Designing a minibinder against a UPF0033 domain

The chemical problem at this site was how to cover exposed nonpolar side chains, including leucine, valine and proline, while accommodating the lysine, arginine and aspartate beside them. The target was a UPF0033 domain-containing protein from Alphaproteobacteria, and the binder was an 89-residue helical miniprotein. All structures and binding effects described here were computed, not measured.

Target sequence: MRDDVEDDADSWRADRTLDARGLACPLPVLKARKWLVTMSAGETLLVEATDPMAAIDIPHLCQQDCHRLVRQERSADPGRPLLRFLIERGATAQPV

Starting binder: SPNNPNSMSLRALLAWAKGAIKVVKKFVEEKELKRFDRESARLLKEMKKIYKKYKANEGKSKKKLRRIEREFNRVFNQMLDFLTEFVPQ

Predicted starting complex, target first:
Amino acid sequence: MRDDVEDDADSWRADRTLDARGLACPLPVLKARKWLVTMSAGETLLVEATDPMAAIDIPHLCQQDCHRLVRQERSADPGRPLLRFLIERGATAQPV
Amino acid sequence: SPNNPNSMSLRALLAWAKGAIKVVKKFVEEKELKRFDRESARLLKEMKKIYKKYKANEGKSKKKLRRIEREFNRVFNQMLDFLTEFVPQ
């Protein structure tokens, strides 16, 4: 069965989940950064956010700290704008 | 830049940093306020200096502009490290 046809909650499964909904910039990205520092290389973090700035600063963080942004989505779920970021912890921070 | 969707402009990064300092300060304990104000101001001043250098070189060598951008991003990363110290888990 191919699950890549459906873009639902199961495809967002991660080793850890950071609920940053309702938090204003820069809290989602800084919390994500703090969590990622404590994780092992290759572990995944799901970040859920509602501040539209997260769509700009979280991808920038991933680039700065050499993490892989596996998946990103602006959900159209009823009544709630939601941003989701599936991040894979990189091996080490790299110079930009 | 339309060719780099994950890139924030230096102006946007500077504005981001100014706003971020204000929000993060709300979580800073009284005993750390002097250190927070001093270090955040130092880093922000450095970013402003590099930004002025970038603006002074706009429209010139692309190689020099990329070097200045790397310099700015290095200090921006120091700002991120610093602000992250004060954010609750």
């Amino acid at each position: 069965m191919r699950d890549d046809v459906e873009d639902d909650a199961d495809s967002w499964r991660a080793d850890r989940t950071l609920d940053a909904r309702g938090l204003a910039c820069p809290l989602p990205v800084l919390k994500a950064r703090k969590w990622l520092v404590t994780m092992s290389a290759g572990e995944t973090l799901l970040v859920e956010a509602t501040d539209p700035m997260a769509a700009i600063d979280i991808p920038h963080l991933c680039q700065q700290d050499c993490h892989r942004l596996v998946r990103q989505e602006r959900s159209a779920d009823p009544g709630r704008p939601l941003l989701r970021f599936l991040i894979e912890r990189g091996a080490t921070a790299q110079p930009v | 830049s339309p060719n780099n969707p994950n890139s924030m402009s230096l102006r946007a990064l500077l504005a981001w940093a100014k706003g971020a300092i204000k929000v993060v300060k709300k979580f800073v304990e009284e005993k750390e306020l002097k250190r927070f104000d001093r270090e955040s101001a130092r880093l922000l001043k450095e970013m402003k200096k590099i930004y002025k250098k970038y603006k002074a070189n706009e429209g010139k060598s692309k190689k020099k502009l990329r070097r200045i951008e790397r310099e700015f991003n290095r200090v921006f990363n120091q700002m991120l490290d610093f602000l992250t110290e004060f954010v609750p888990q």

In the starting model, binder helix 1 lay against target C25, P26, L27, V29, D57 and H60, while helix 3 and the tail after it ran along target L30, K31, R33 and K34. Each variant was made from the current lead, initially this starting design, and compared with it. Swaps always refer to binder positions.

The variant A20→E + V23→F + Q89→V ranked far lower. Binder A20 and V23 had both rested on target P26, with V23 also reaching target L27, and the backbone of Q89 had been hydrogen-bonded to target K31. The variant could not be placed reliably on the target. Crowding around the proline was a plausible cause, but the three swaps could not be separated.

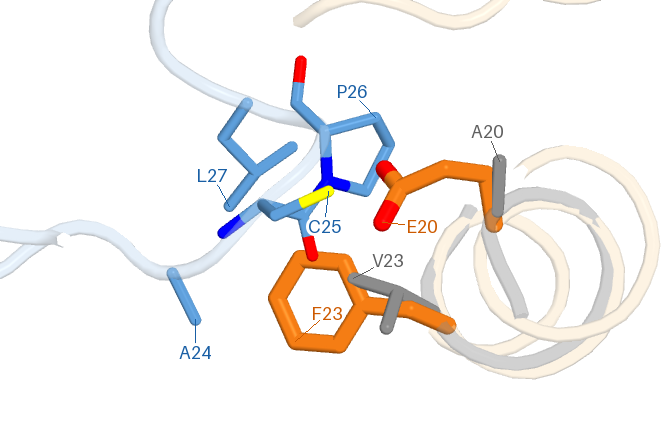
V23→F and A20→E laid onto the earlier design's pose near target C25, P26 and L27, with old side chains gray, new ones orange and target residues blue. Dashes in these pictures mark polar contacts in a single prediction; the text follows the consensus of the predictions, so the two can differ.

K55→R + Q89→D left the ranking about where it was. Binder position 55, in helix 2, had no lasting contact with the target as either residue. In the tail, D89 kept the backbone hydrogen bond to target K31 and added a salt bridge to target K34, but binder T84 lost its backbone bond to that same lysine. The gain and the loss may have offset each other, and the starting design remained the lead.

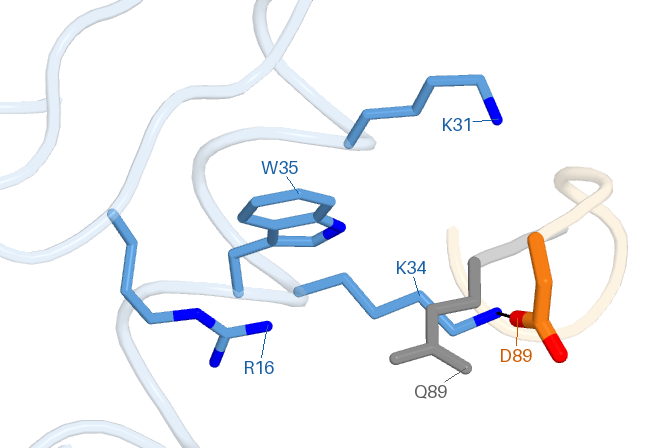
Q89→D with target K31, K34 and W35.

With N77→K, the modelled interface improved. In helix 3, the asparagine had been hydrogen-bonded to target R33. The lysine brought a like charge close to that arginine, but it also formed a salt bridge with target D65. Reaching the acid with a long, flexible side chain apparently outweighed the repulsion, and this variant became the current lead.

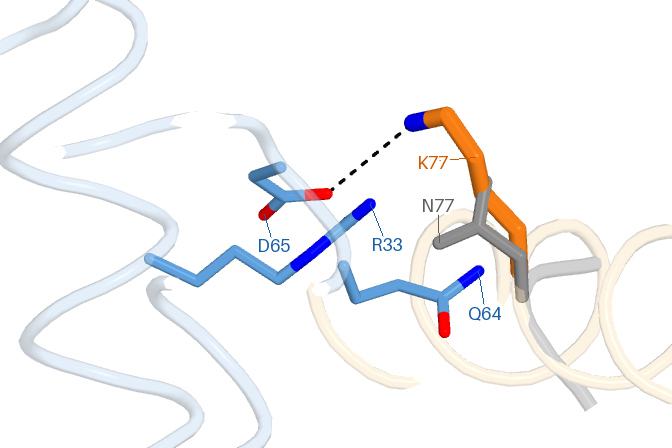
N77→K with target R33, Q64 and D65.

A20→N + T84→S produced a much poorer predicted binder. Binder A20 had sat against target P26, and T84 had met target K34 through both packing and a backbone hydrogen bond. No dependable binding arrangement emerged. Asparagine added bulk and polarity beside the proline ring, while serine removed a methyl group near the lysine, and either could have contributed.

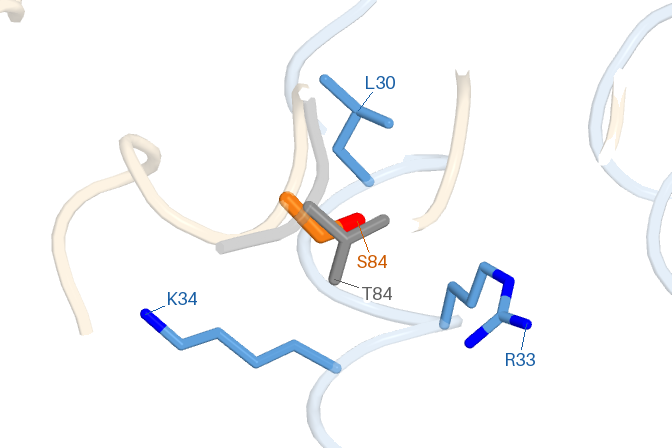
T84→S with target L30, R33 and K34.

K77→W + Q89→E was predicted to diminish binding sharply. The tryptophan lay against target R33, Q64 and P95 but could not replace the lysine's salt bridge to target D65. Binder E89 still leaned on target K34, as the glutamine had, and made a backbone hydrogen bond to target K31. Aromatic packing may have been a poor exchange for the charge pair, although the tail swap could have shared responsibility.

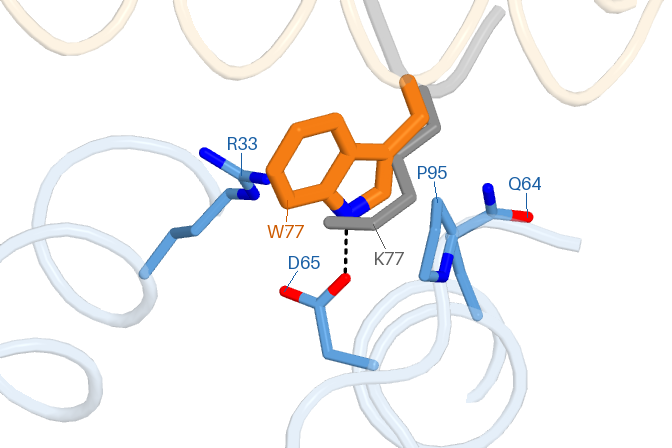
K77→W with target R33, Q64, D65 and P95.

On its own, A20→E ranked far lower. Where the alanine had fitted against target P26, the glutamate left the binder without a credible pose. This swap was therefore enough to disrupt the modelled complex, and could by itself have accounted for the first variant's result. A spot that suited a methyl group probably had no room for a long side chain, nor a way to keep its charge solvated.

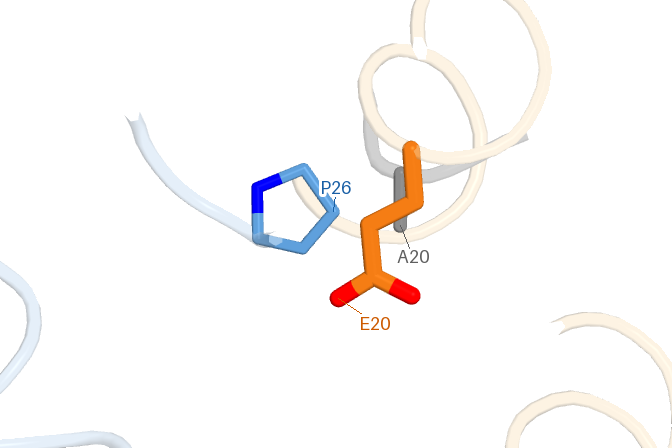
A20→E with target P26.

S7→R + L13→Q gave a better predicted binder. In the N-terminal loop, serine had only grazed target H60 and Q63, whereas arginine lay against both. In helix 1, Q13 kept the leucine's contact with target H60. Binder N6 also gained a backbone-to-backbone hydrogen bond with H60, and binder M8 reached target D57. Long polar side chains seemed to suit this polar edge, though neither swap was tested alone. Both joined K77 in the current lead.

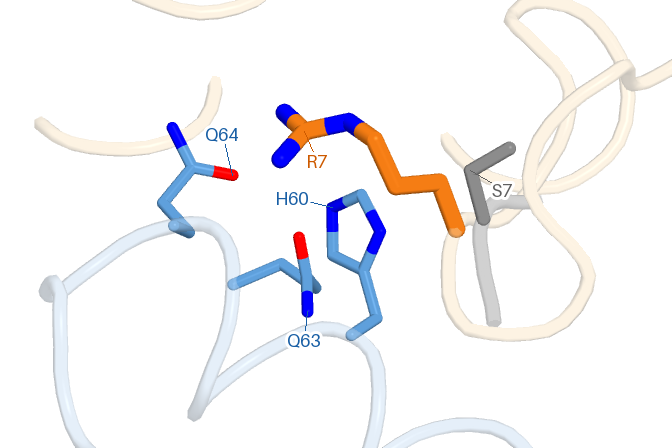
S7→R with target H60, Q63 and Q64.

The modelled interface improved with F27→L + E29→K + D81→P. Binder F27 had rested on target L27, which the smaller leucine only brushed, and binder position 29 stayed clear of the target. In helix 3, P81 packed against target R33 in place of the aspartate's salt bridge. Binder L80 gained contact with target L61, V23 with target L27, and K77 made a backbone hydrogen bond to target Q64, while N6 lost its contacts. Proline constrains the backbone and may have reseated helix 3, but the credit belonged to the set. All three swaps were carried forward.

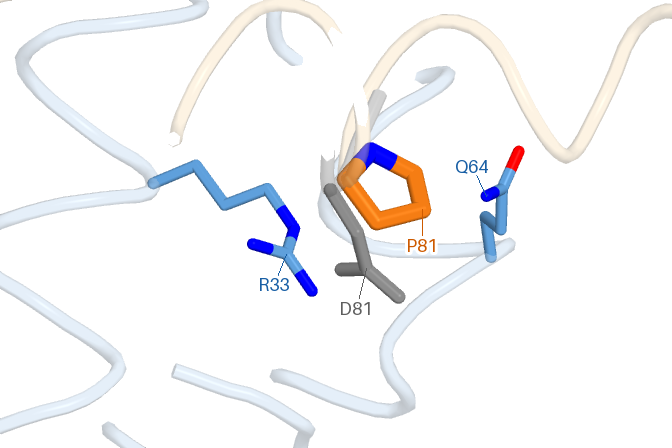
D81→P with target R33 and Q64.

W16→K + V23→Y + V87→Q ranked far below the current lead. Binder W16 had covered target C25 and P26 and donated a hydrogen bond to target D57. Binder V23 had met target P26 and L27, and V87 had lain on target L30. The variant had no reliable placement. Lysine could in principle pair with the aspartate but lacks the indole's broad surface, and the other swaps put larger, more polar groups at nonpolar contacts, so any of them could have mattered.

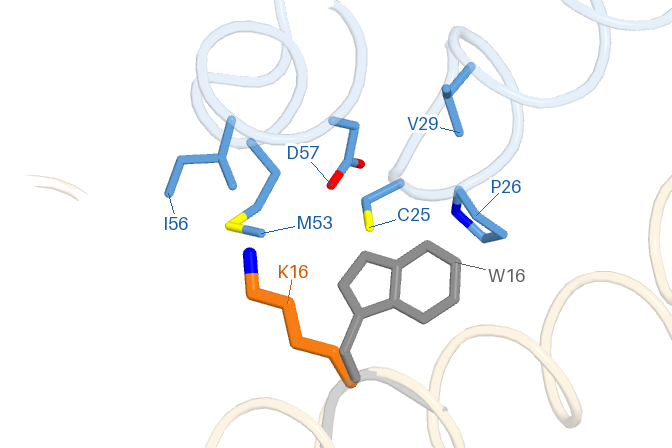
W16→K laid onto the earlier design's pose, with target C25, P26, V29 and D57.

F76→M + L83→F was predicted to diminish binding. Both positions lay in helix 3. Binder F76 had made only marginal contact with target H60, and methionine made no persistent contact at all. F83 sat on target L30 just as the leucine had, so the larger ring gained no new partner. These small differences did not clearly explain the decline.

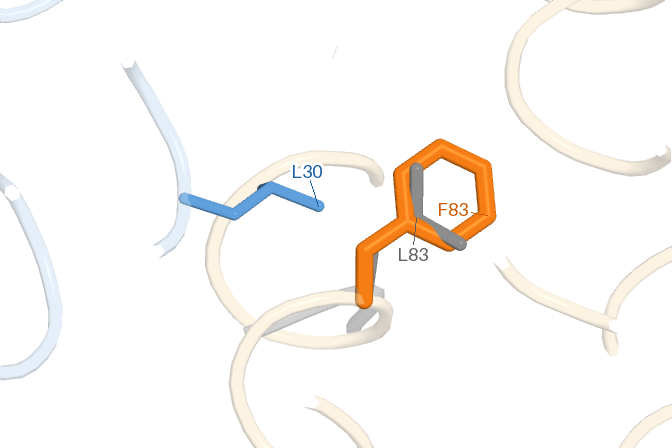
L83→F with target L30.

The modelled interface deteriorated severely with A20→Y + L27→R + L80→F. Binder A20 had touched target P26, binder L27 had skimmed target L27, and binder L80 had nestled against target V29 and L61. The model could not settle on a binding position. Aromatic rings replacing two compact side chains suggested overpacking, although the new charge near target L27 was another possible cause.

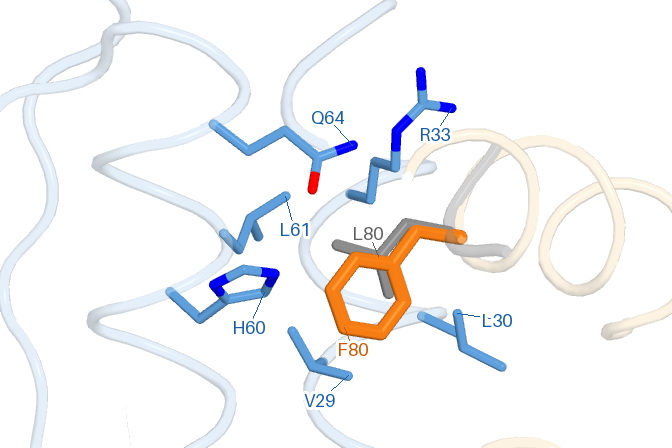
L80→F with target V29, L30 and L61.

A20→V + F76→M + Q89→E was a far poorer predicted binder. Valine still touched target P26, and M76 now reached target Q64. Binder E89 kept the backbone hydrogen bond to target K31 but lost the glutamine's contacts with target W35. Notably, binder W16 no longer packed against target C25, P26 or D57. Even a modest enlargement at position 20, one helical turn away, may have lifted the tryptophan off the surface, though the other swaps prevented a firm assignment.

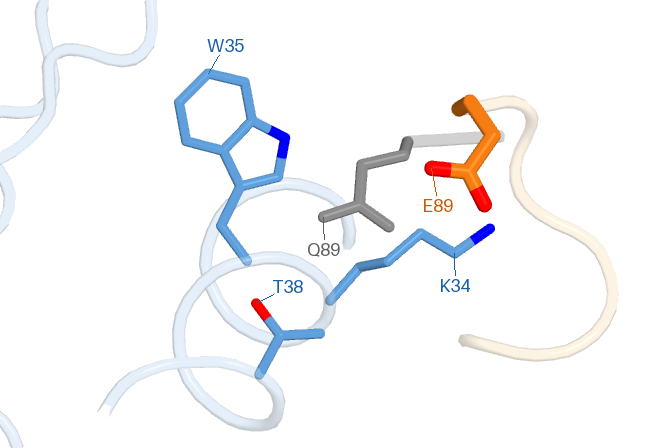
Q89→E with target K34, W35 and T38.

E85→P made little difference to predicted binding. Near the end of helix 3, the glutamate had only glanced off target K34, and proline was similarly distant from target K34 and V96. Binder T84 gained a hydrogen bond to target R33, and V87 added packing on target L27 and K31, without a clear benefit. The position appeared peripheral, and the current lead was retained.

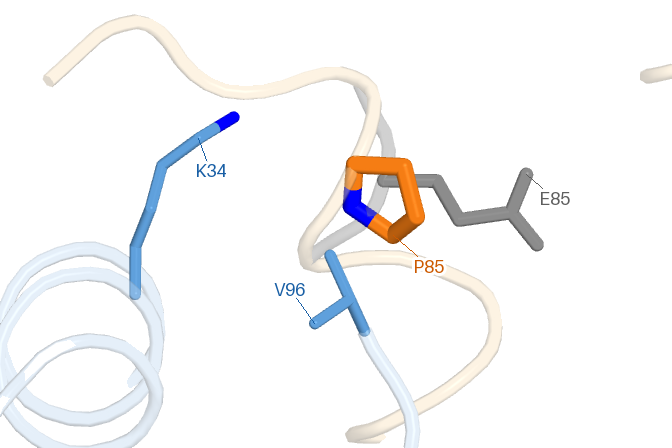
E85→P with target K34 and V96.

S9→D + V23→L + P81→D ranked lower. Binder position 9 remained out of contact, and L23 met target P26 and L27 as valine had. D81 restored the salt bridge to target R33, and binder N6 regained contacts. However, binder K77 lost its packing and backbone hydrogen bond with target Q64, and L83 left target L30. The losses along helix 3 may have outweighed the recovered charge pair.

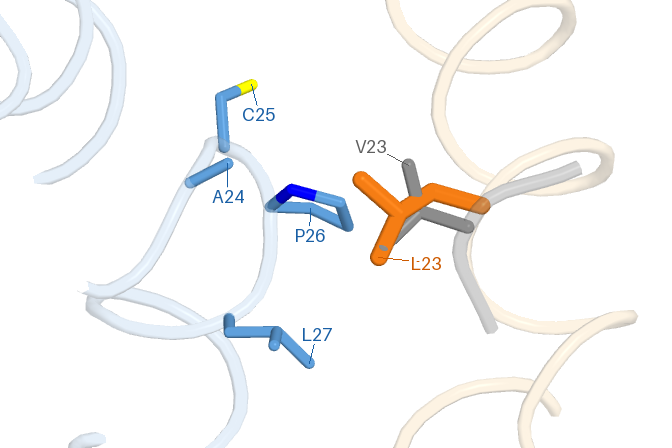
V23→L with target C25, P26 and L27.

With M8→R + A20→L + L80→M, the modelled interface deteriorated greatly, and the binder shifted on the target. Binder position 8 moved from target I56 to H60, and position 80 from target V29 and L61 to R33. L20 made only slight contact with target P26 and V29, while binder W16 left target C25 and P26 for H60. This again fitted the idea that bulk at position 20 displaced helix 1, although two other nonpolar contacts had changed at the same time.

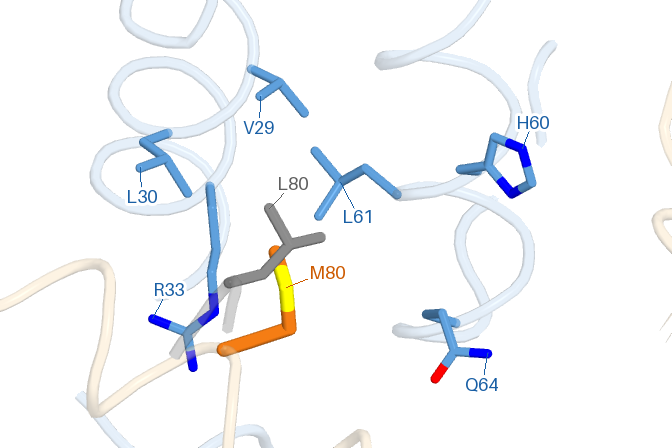
L80→M with target V29, R33 and L61.

V23→L + P81→D was a poorer predicted binder than the current lead. Leucine again preserved the contacts with target P26 and L27, and aspartate again paired with target R33, while binder K77 lost its backbone hydrogen bond to target Q64. The earlier decline therefore had not required S9→D. That bond to Q64 had arrived with P81 and disappeared with both reversions, which suggested a role for the proline, but a cost from L23 could not be excluded.

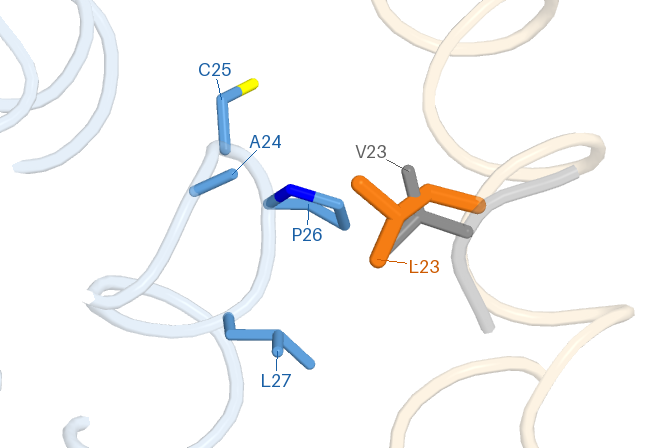
V23→L with target A24, C25, P26 and L27.

The best design overall carried S7→R + L13→Q + F27→L + E29→K + N77→K + D81→P. It ranked far higher than the starting design, and its interface was predicted with confidence.

Final binder: SPNNPNRMSLRAQLAWAKGAIKVVKKLVKEKELKRFDRESARLLKEMKKIYKKYKANEGKSKKKLRRIEREFNRVFKQMLPFLTEFVPQ

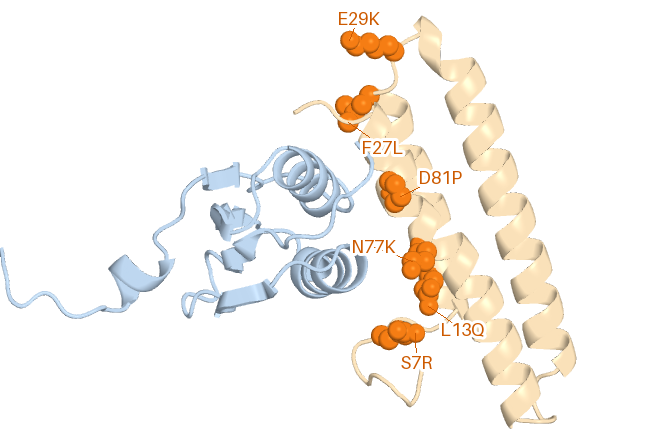
The whole final complex, with the target pale blue, the binder pale orange and side chains that differ from the start shown as orange spheres.

The predictions favored a close fit of binder helix 1 around target P26: tryptophan at 16 to cover target C25 and P26 and hydrogen-bond to D57, alanine at 20, and a compact valine at 23 against target P26 and L27. Bulk at position 20 was the clearest thing to avoid. Every variant that enlarged it ranked far lower, although only glutamate was tested alone.

Elsewhere, the favored design kept aliphatic side chains on the target's nonpolar residues, with binder M8 on target I56, L80 on V29 and L61, and L83 and V87 on L30. Variants with phenylalanine at 80 or 83 ranked lower. At the polar edge, the predictions favored binder R7 and Q13 together, lysine at 77, which ended up against target Q64, and, more tentatively, proline at 81 against target R33. Binder T84 and the tail from V87 to Q89 supplied backbone hydrogen bonds to target K31, K34 and W35. Despite the target's lysines and arginines, no variant that placed an acid at 81 or 89 ranked higher, so the predictions favored preserving packing and backbone hydrogen bonds over adding negative charge.